Interviewer: The target is a DUF2795 domain-containing protein from Micromonosporaceae.

Target sequence: MDTVTRSELVDHIEFAFATGAVTKADLLAAAAASNARPQVVVAVQQLPDQTFATVRDLWRHLADMPIGG

Starting nanobody: QVQLQESGGGLVQAGGSLRLSCTTSGFIFRLHAMSWFRQAPGEEREFVGAISLRFGITDYADSVKGRFTISRDNAKNTFYLQMNSLKTEDTAVYYCAALRDGYTDDTEEINYWGQGTQVTVSS

Predicted complex (target, then binder):
Amino acid sequence: MDTVTRSELVDHIEFAFATGAVTKADLLAAAAASNARPQVVVAVQQLPDQTFATVRDLWRHLADMPIGG
Amino acid sequence: QVQLQESGGGLVQAGGSLRLSCTTSGFIFRLHAMSWFRQAPGEEREFVGAISLRFGITDYADSVKGRFTISRDNAKNTFYLQMNSLKTEDTAVYYCAALRDGYTDDTEEINYWGQGTQVTVSS
Repeated sequence: MDTVTRSELVDHIEFAFATGAVTKADLLAAAAASNARPQVVVAVQQLPDQTFATVRDLWRHLADMPIGG
Repeated sequence: QVQLQESGGGLVQAGGSLRLSCTTSGFIFRLHAMSWFRQAPGEEREFVGAISLRFGITDYADSVKGRFTISRDNAKNTFYLQMNSLKTEDTAVYYCAALRDGYTDDTEEINYWGQGTQVTVSS
């Protein structure tokens, strides 16, 4: 069973925030562009359709995602 | 053991510039970001800016945007805060901080703080 961690998610989508706030669609595009595992894409798909100002805004929507190492 | 050490603080006239340094050592795991905070007497510690360690993405408080720049020297594990166009309201103790996972529900989740360096801006 392959668990997605916050560290893995950040590694694949953090660069999307380089120009400012992002949408869910922007995060999906970033995950695809970085060749993220399907499980990472599924985690991003669970986010609400809204604008996120920083990576820190994601975690209240992903409370069960472990931090990782 | 993890250590963060700031340097470069001092007295400077308004309109002047100053560069702070933060040297890191003892980390045995990857950090996601380094940040700068400041605290004026009688006030809470205030976010100044951050830089992500993998992608170099910077984020700044509105009060310092366009005047302050964070950069890093990966070869030296050193992070810099270049402060330009300084104002008297920039007077504070400046701290560097390390963020392990880039996540915080509140400001209390930062695990690693430096000792601080005083910046005093005179008119």

All structures and binding effects here are computed predictions, untested by experiment.

How does changing the binder's F to G at position 55 and T to S at 104 alter recognition?

Designer: Predicted recognition worsens. Neither the start nor this candidate can be placed reliably on the target, so contacts offer no explanation. The start remains the parent.

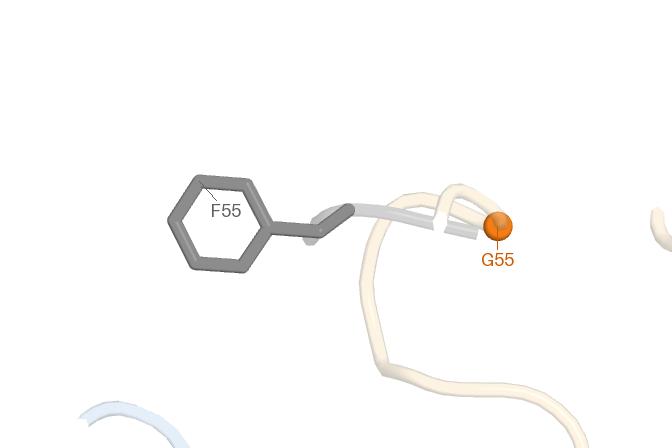
F to G at position 55, with the old binder overlaid on the new pose (old side chain gray, new orange; target residues, otherwise blue, are too distant to appear). Each close-up shows one of several predicted models, with close polar atoms joined by dashes; the description keeps to bonds found in a majority of the models.

Interviewer: Would skipping F to Y at position 55, I to V at 57, G to I at 102 and T to S at 104 mean missing a better binder?

Designer: Yes, predicted binding improves, making this the parent. A defined pose emerges. In CDR2, Y55 hydrogen-bonds to the target's D11 backbone and lies against its helical E14 and F15, while binder V57 also meets E14. In CDR3, I102 nestles against target R6, V10, W59 and I67, and binder S104 grazes W59. Isoleucine plausibly suits that largely hydrophobic patch, but no change is isolated.

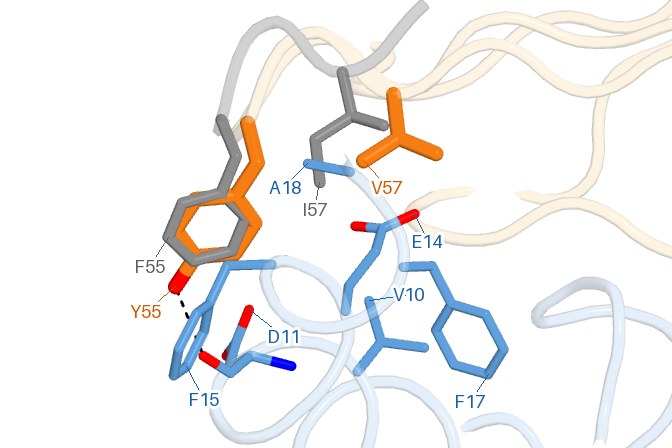
F to Y at position 55 and I to V at 57, with target D11, E14 and F15.

Interviewer: Up, down or flat: how do V to I at position 57 and I to G at 102 affect binding?

Designer: Down, in the prediction, and the pose becomes uncertain. Glycine removes the side chain covering the target's hydrophobic patch, a likely cost, though position 57 may contribute.

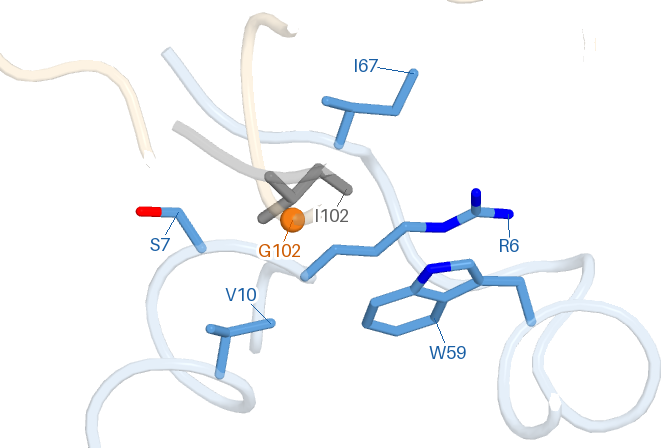
I to G at position 102, with target R6, V10, W59 and I67.

Interviewer: Do R to N at position 54, R to A at 100 and Y to W at 103 hurt or help?

Designer: They hurt predicted binding badly, leaving no dependable pose. The parent's R54 forms a salt bridge with target D11, and its R100 brushes target G69. Its Y103 rests on target R56 and makes a backbone hydrogen bond to target W59. Any of these could be disturbed.

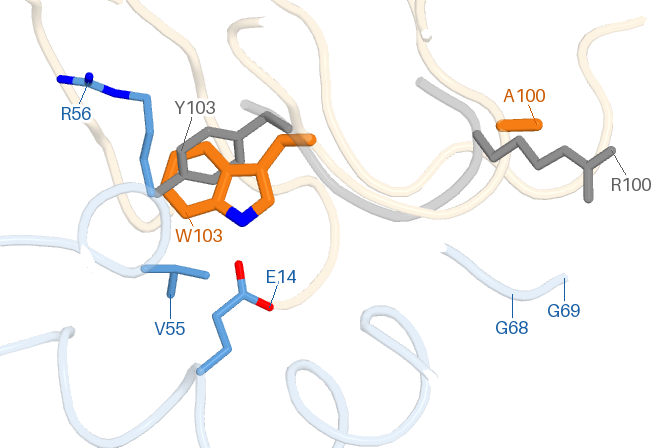
Y to W at position 103 and R to A at 100, with target V55, R56 and G69.

Interviewer: What happens to recognition with Y to F at position 55, V to F at 57 and D to M at 101?

Designer: Modelled recognition worsens sharply, with the placement unresolved. Position 55 loses the hydroxyl that presumably bonds to target D11, 57 gains bulk beside target E14, and 101 loses its charge near target S7 and G69. Their effects cannot be separated.

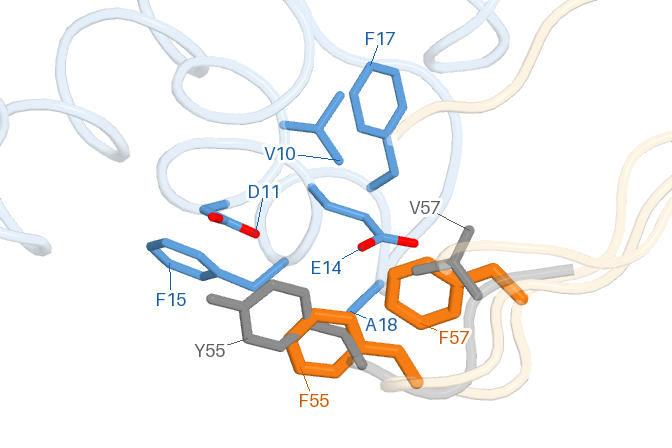
Y to F at position 55 and V to F at 57, with target D11, E14 and F15.

Interviewer: Suppose I drop S to Y at position 52, Y to L at 55, Y to F at 103 and S to A at 104. Am I missing a better binder?

Designer: No, predicted binding falls steeply, and no clear pose remains. The parent's S52 hydrogen-bonds to target E14, where tyrosine may be too large, and leucine at 55 has no hydroxyl for target D11. The CDR3 changes near target R56 and W59 could also matter.

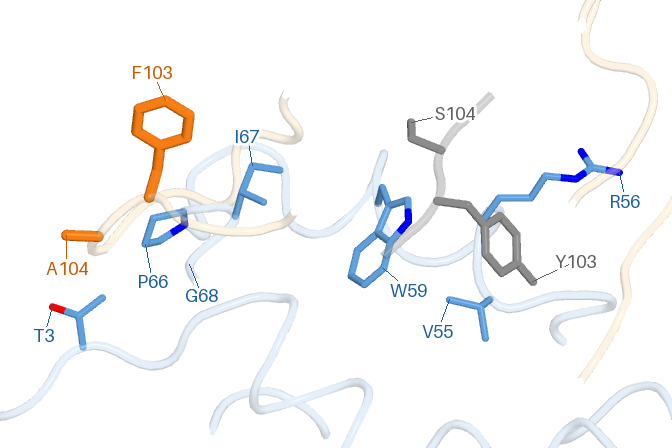
Y to F at position 103 and S to A at 104, overlaid on the parent's pose, with target R56 and W59.

Interviewer: Up, down or flat for D to Y at position 101 with I to Y at 102?

Designer: Down, as computed, without a trustworthy pose. Two rings replace a lightly touching aspartate and an isoleucine seated against target V10 and W59, possibly spoiling the fit.

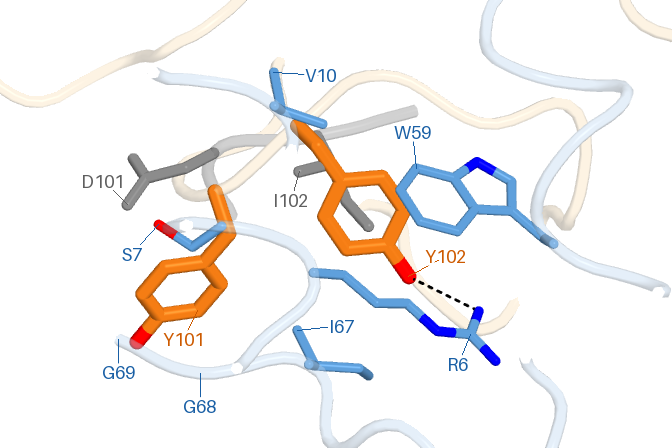
D to Y at position 101 and I to Y at 102, with target S7, V10, W59 and I67.

Interviewer: Does V to I at position 57 with I to Y at 102 help or hurt?

Designer: It hurts predicted binding, although the pose is well defined. Binder I57 reaches beyond target E14 to F17 and A18, and binder D101 gains a hydrogen bond to target S7. The new Y102 keeps target R6, W59 and I67 but loses V10, so isoleucine may fit that patch better.

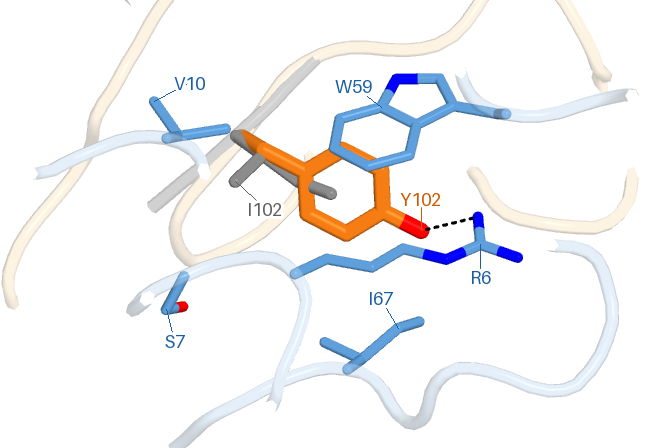
I to Y at position 102, with target R6, V10, W59 and I67.

Interviewer: How does D to Y at position 101 alone alter recognition?

Designer: Predicted recognition is far worse, and the binder's placement becomes unclear. The aspartate only skims target S7 and G69, so its contacts don't explain such a large loss.

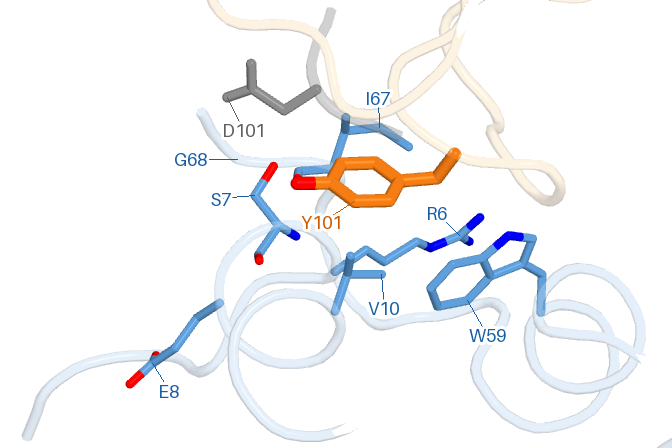
D to Y at position 101, overlaid on the parent's pose, with target S7, I67 and G68.

Interviewer: Would leaving out T to K at position 58 cost me a better binder?

Designer: Yes, it is predicted to bind better and becomes the parent. Neither residue at this CDR2 position steadily touches the target. However, binder R54 gains a hydrogen bond to target S7 and packing against V10 and D11, suggesting an indirect effect.

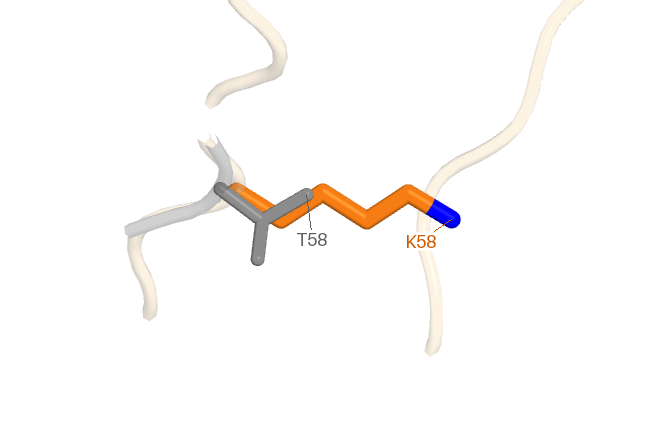
T to K at position 58, with no target residue close enough to draw.

Interviewer: On this parent, is D to Y at position 101 up, down or flat?

Designer: Far down, by prediction, with no reliable pose. Here the aspartate hydrogen-bonds to target S7, and the loop may be unable to accommodate a ring in its present surroundings.

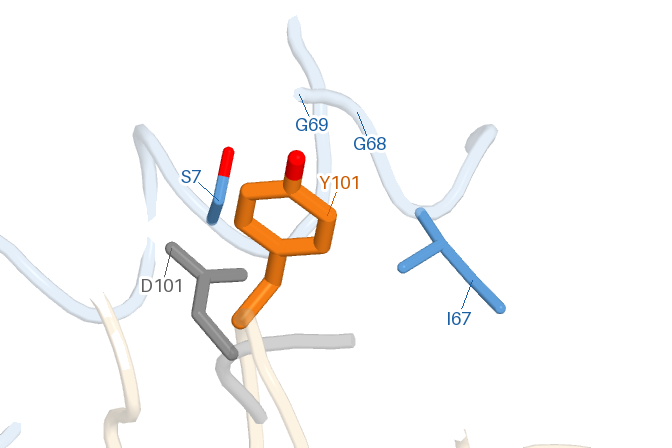
D to Y at position 101, with target S7, I67, G68 and G69.

Interviewer: Do F to S at position 29, R to K at 54 and D to Y at 101 hurt or help?

Designer: They greatly hurt modelled binding, and the pose is unsettled. Binder F29, in CDR1, has no lasting target contact, whereas R54 and D101 both hydrogen-bond to target S7. The change at 101 is costly alone, so this says little about the others.

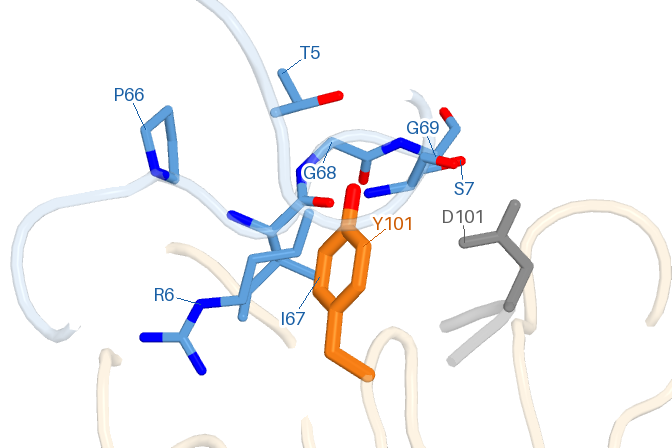
D to Y at position 101, overlaid on the parent's pose, with target R6, S7 and I67.

Interviewer: How does recognition respond to M to I at position 34, D to Y at 101 and N to D at 111?

Designer: It is predicted to worsen greatly, again without a clear placement. Binder M34 in CDR1 and N111 in CDR3 make no consistent target contact, and changing them fails to offset the tyrosine.

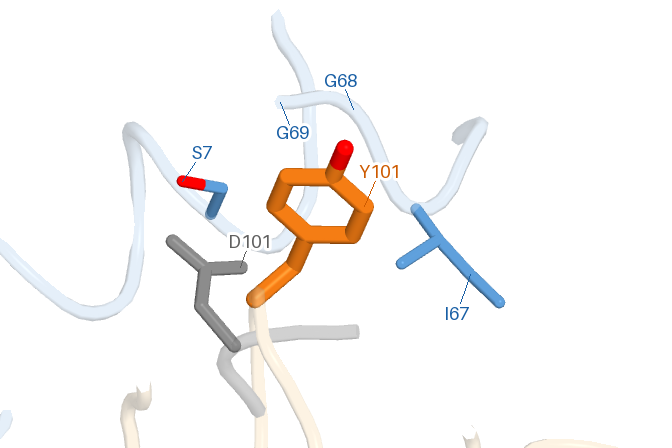
D to Y at position 101, with target S7, I67, G68 and G69.

Interviewer: If I pass over L to F at position 99, D to Y at 101 and I to V at 110, do I miss a better binder?

Designer: Yes, predicted binding improves, and this becomes the parent. Binder Y101 trades the hydrogen bond to target S7 for packing along the target's I67, G68 and G69 loop, whose glycines may expose backbone for a ring to lie on. Position 99 gives up its contact with target I67, and 110 still has no steady contact. One or both probably reshape CDR3 to admit the tyrosine.

Elsewhere, binder H32 gains a hydrogen bond to target E14, and binder V57 reaches target F17 and A18. Binder R54 loses its bond to target S7 and its packing against V10 and D11.

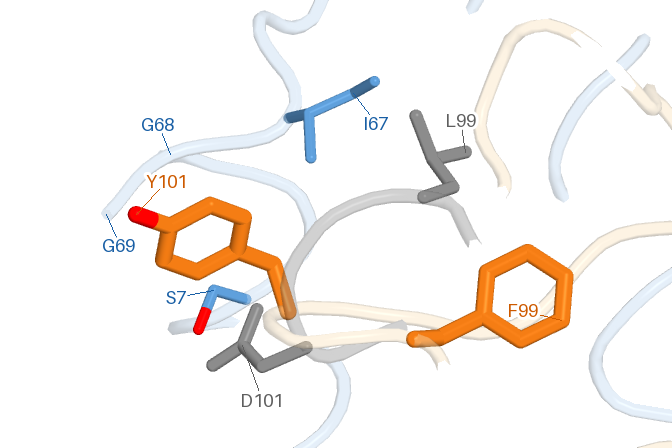
D to Y at position 101 and L to F at 99, with target I67, G68 and G69.

Interviewer: Up, down or flat for V to A at position 57, D to R at 59, Y to W at 103 and S to D at 104?

Designer: Sharply down in the prediction, with no convincing pose. Binder D59 hydrogen-bonds to target T54 and pairs with target R56, so reversing its charge could cause repulsion. Alanine also offers the target helix less surface, and the CDR3 changes border target R56 and W59, so the cause is unresolved.

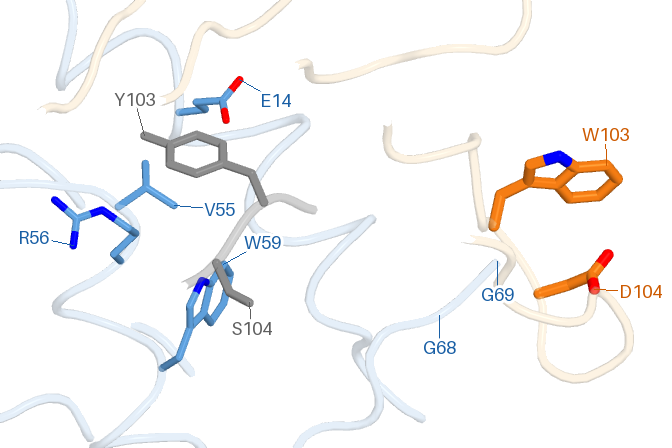
Y to W at position 103 and S to D at 104, overlaid on the parent's pose, with target V55, R56 and W59.

Interviewer: Does V to I at position 57 alone hurt or help?

Designer: It hurts computed binding. Both side chains touch target E14, F17 and A18, but the hydrogen bonds from binder H32 to target E14 and binder Y55 to target D11 disappear, with Y55 now leaning on E14. The extra carbon may nudge the binder out of alignment.

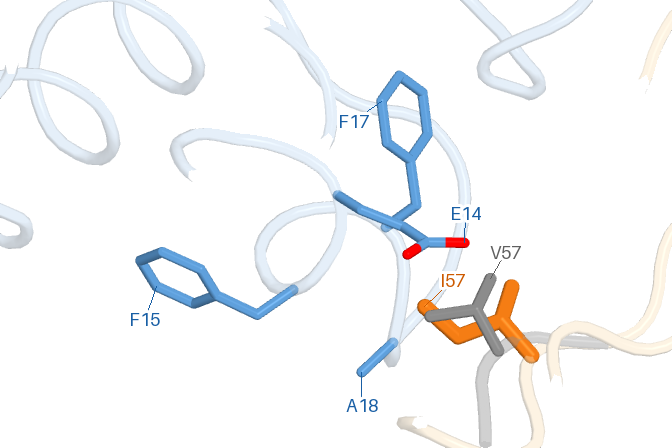
V to I at position 57, with target E14, F17 and A18.

Interviewer: How do M to I at position 34 and R to K at 54 alter recognition?

Designer: Predicted recognition improves, and both changes stay. Position 34 has no steady target contact either way, and lysine gives up the salt bridge with target D11, so the contacts don't explain the gain.

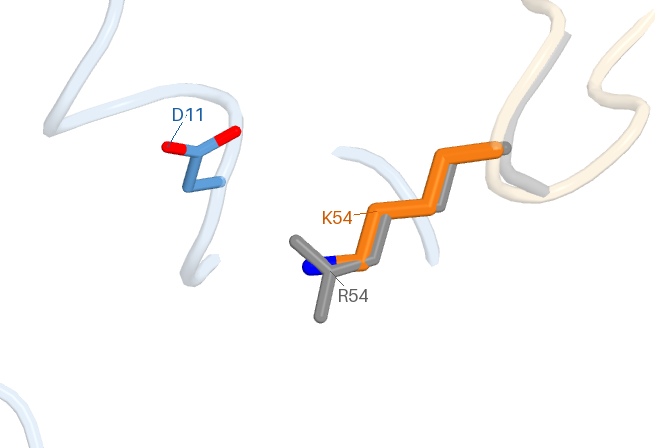
R to K at position 54, with target D11.

Interviewer: Which candidate is best overall?

Designer: That last one, predicted to bind far better than the start, with a confidently modelled interface. It carries I34, K54, Y55, V57, K58, F99, Y101, I102, S104 and V110.

Final sequence: QVQLQESGGGLVQAGGSLRLSCTTSGFIFRLHAISWFRQAPGEEREFVGAISLKYGVKDYADSVKGRFTISRDNAKNTFYLQMNSLKTEDTAVYYCAAFRYIYSDDTEEVNYWGQGTQVTVSS

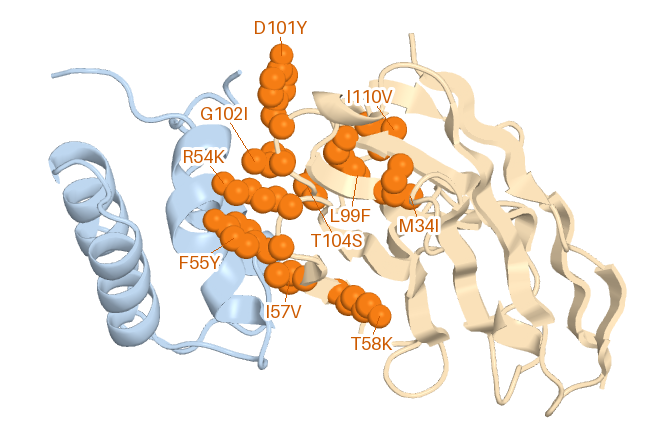
The final complex, with the target pale blue, the binder pale orange and side chains differing from the start as orange spheres.

Interviewer: What does this target want from a binder?

Designer: Along the target's D11 to A18 helix, the predictions favor hydrogen bonds from binder H32, S52 and Y55, beside a compact valine at 57. They favor branched, hydrophobic I102 against target R6, V10 and W59. Target R56 is surrounded by the binder's acidic D59 and D105, aromatic F47 and Y103, and the Y60 backbone. Binder Y101 and E109 cover the target's loop around I67, though that tyrosine is favored only in candidates also carrying F99 and V110.

The predictions argue against enlarging position 57. More tentatively, since these changes come in groups, they disfavor glycine or tyrosine at 102, losing the hydroxyl at 55, bulk at 52, replacing Y103 and a positive charge at 59.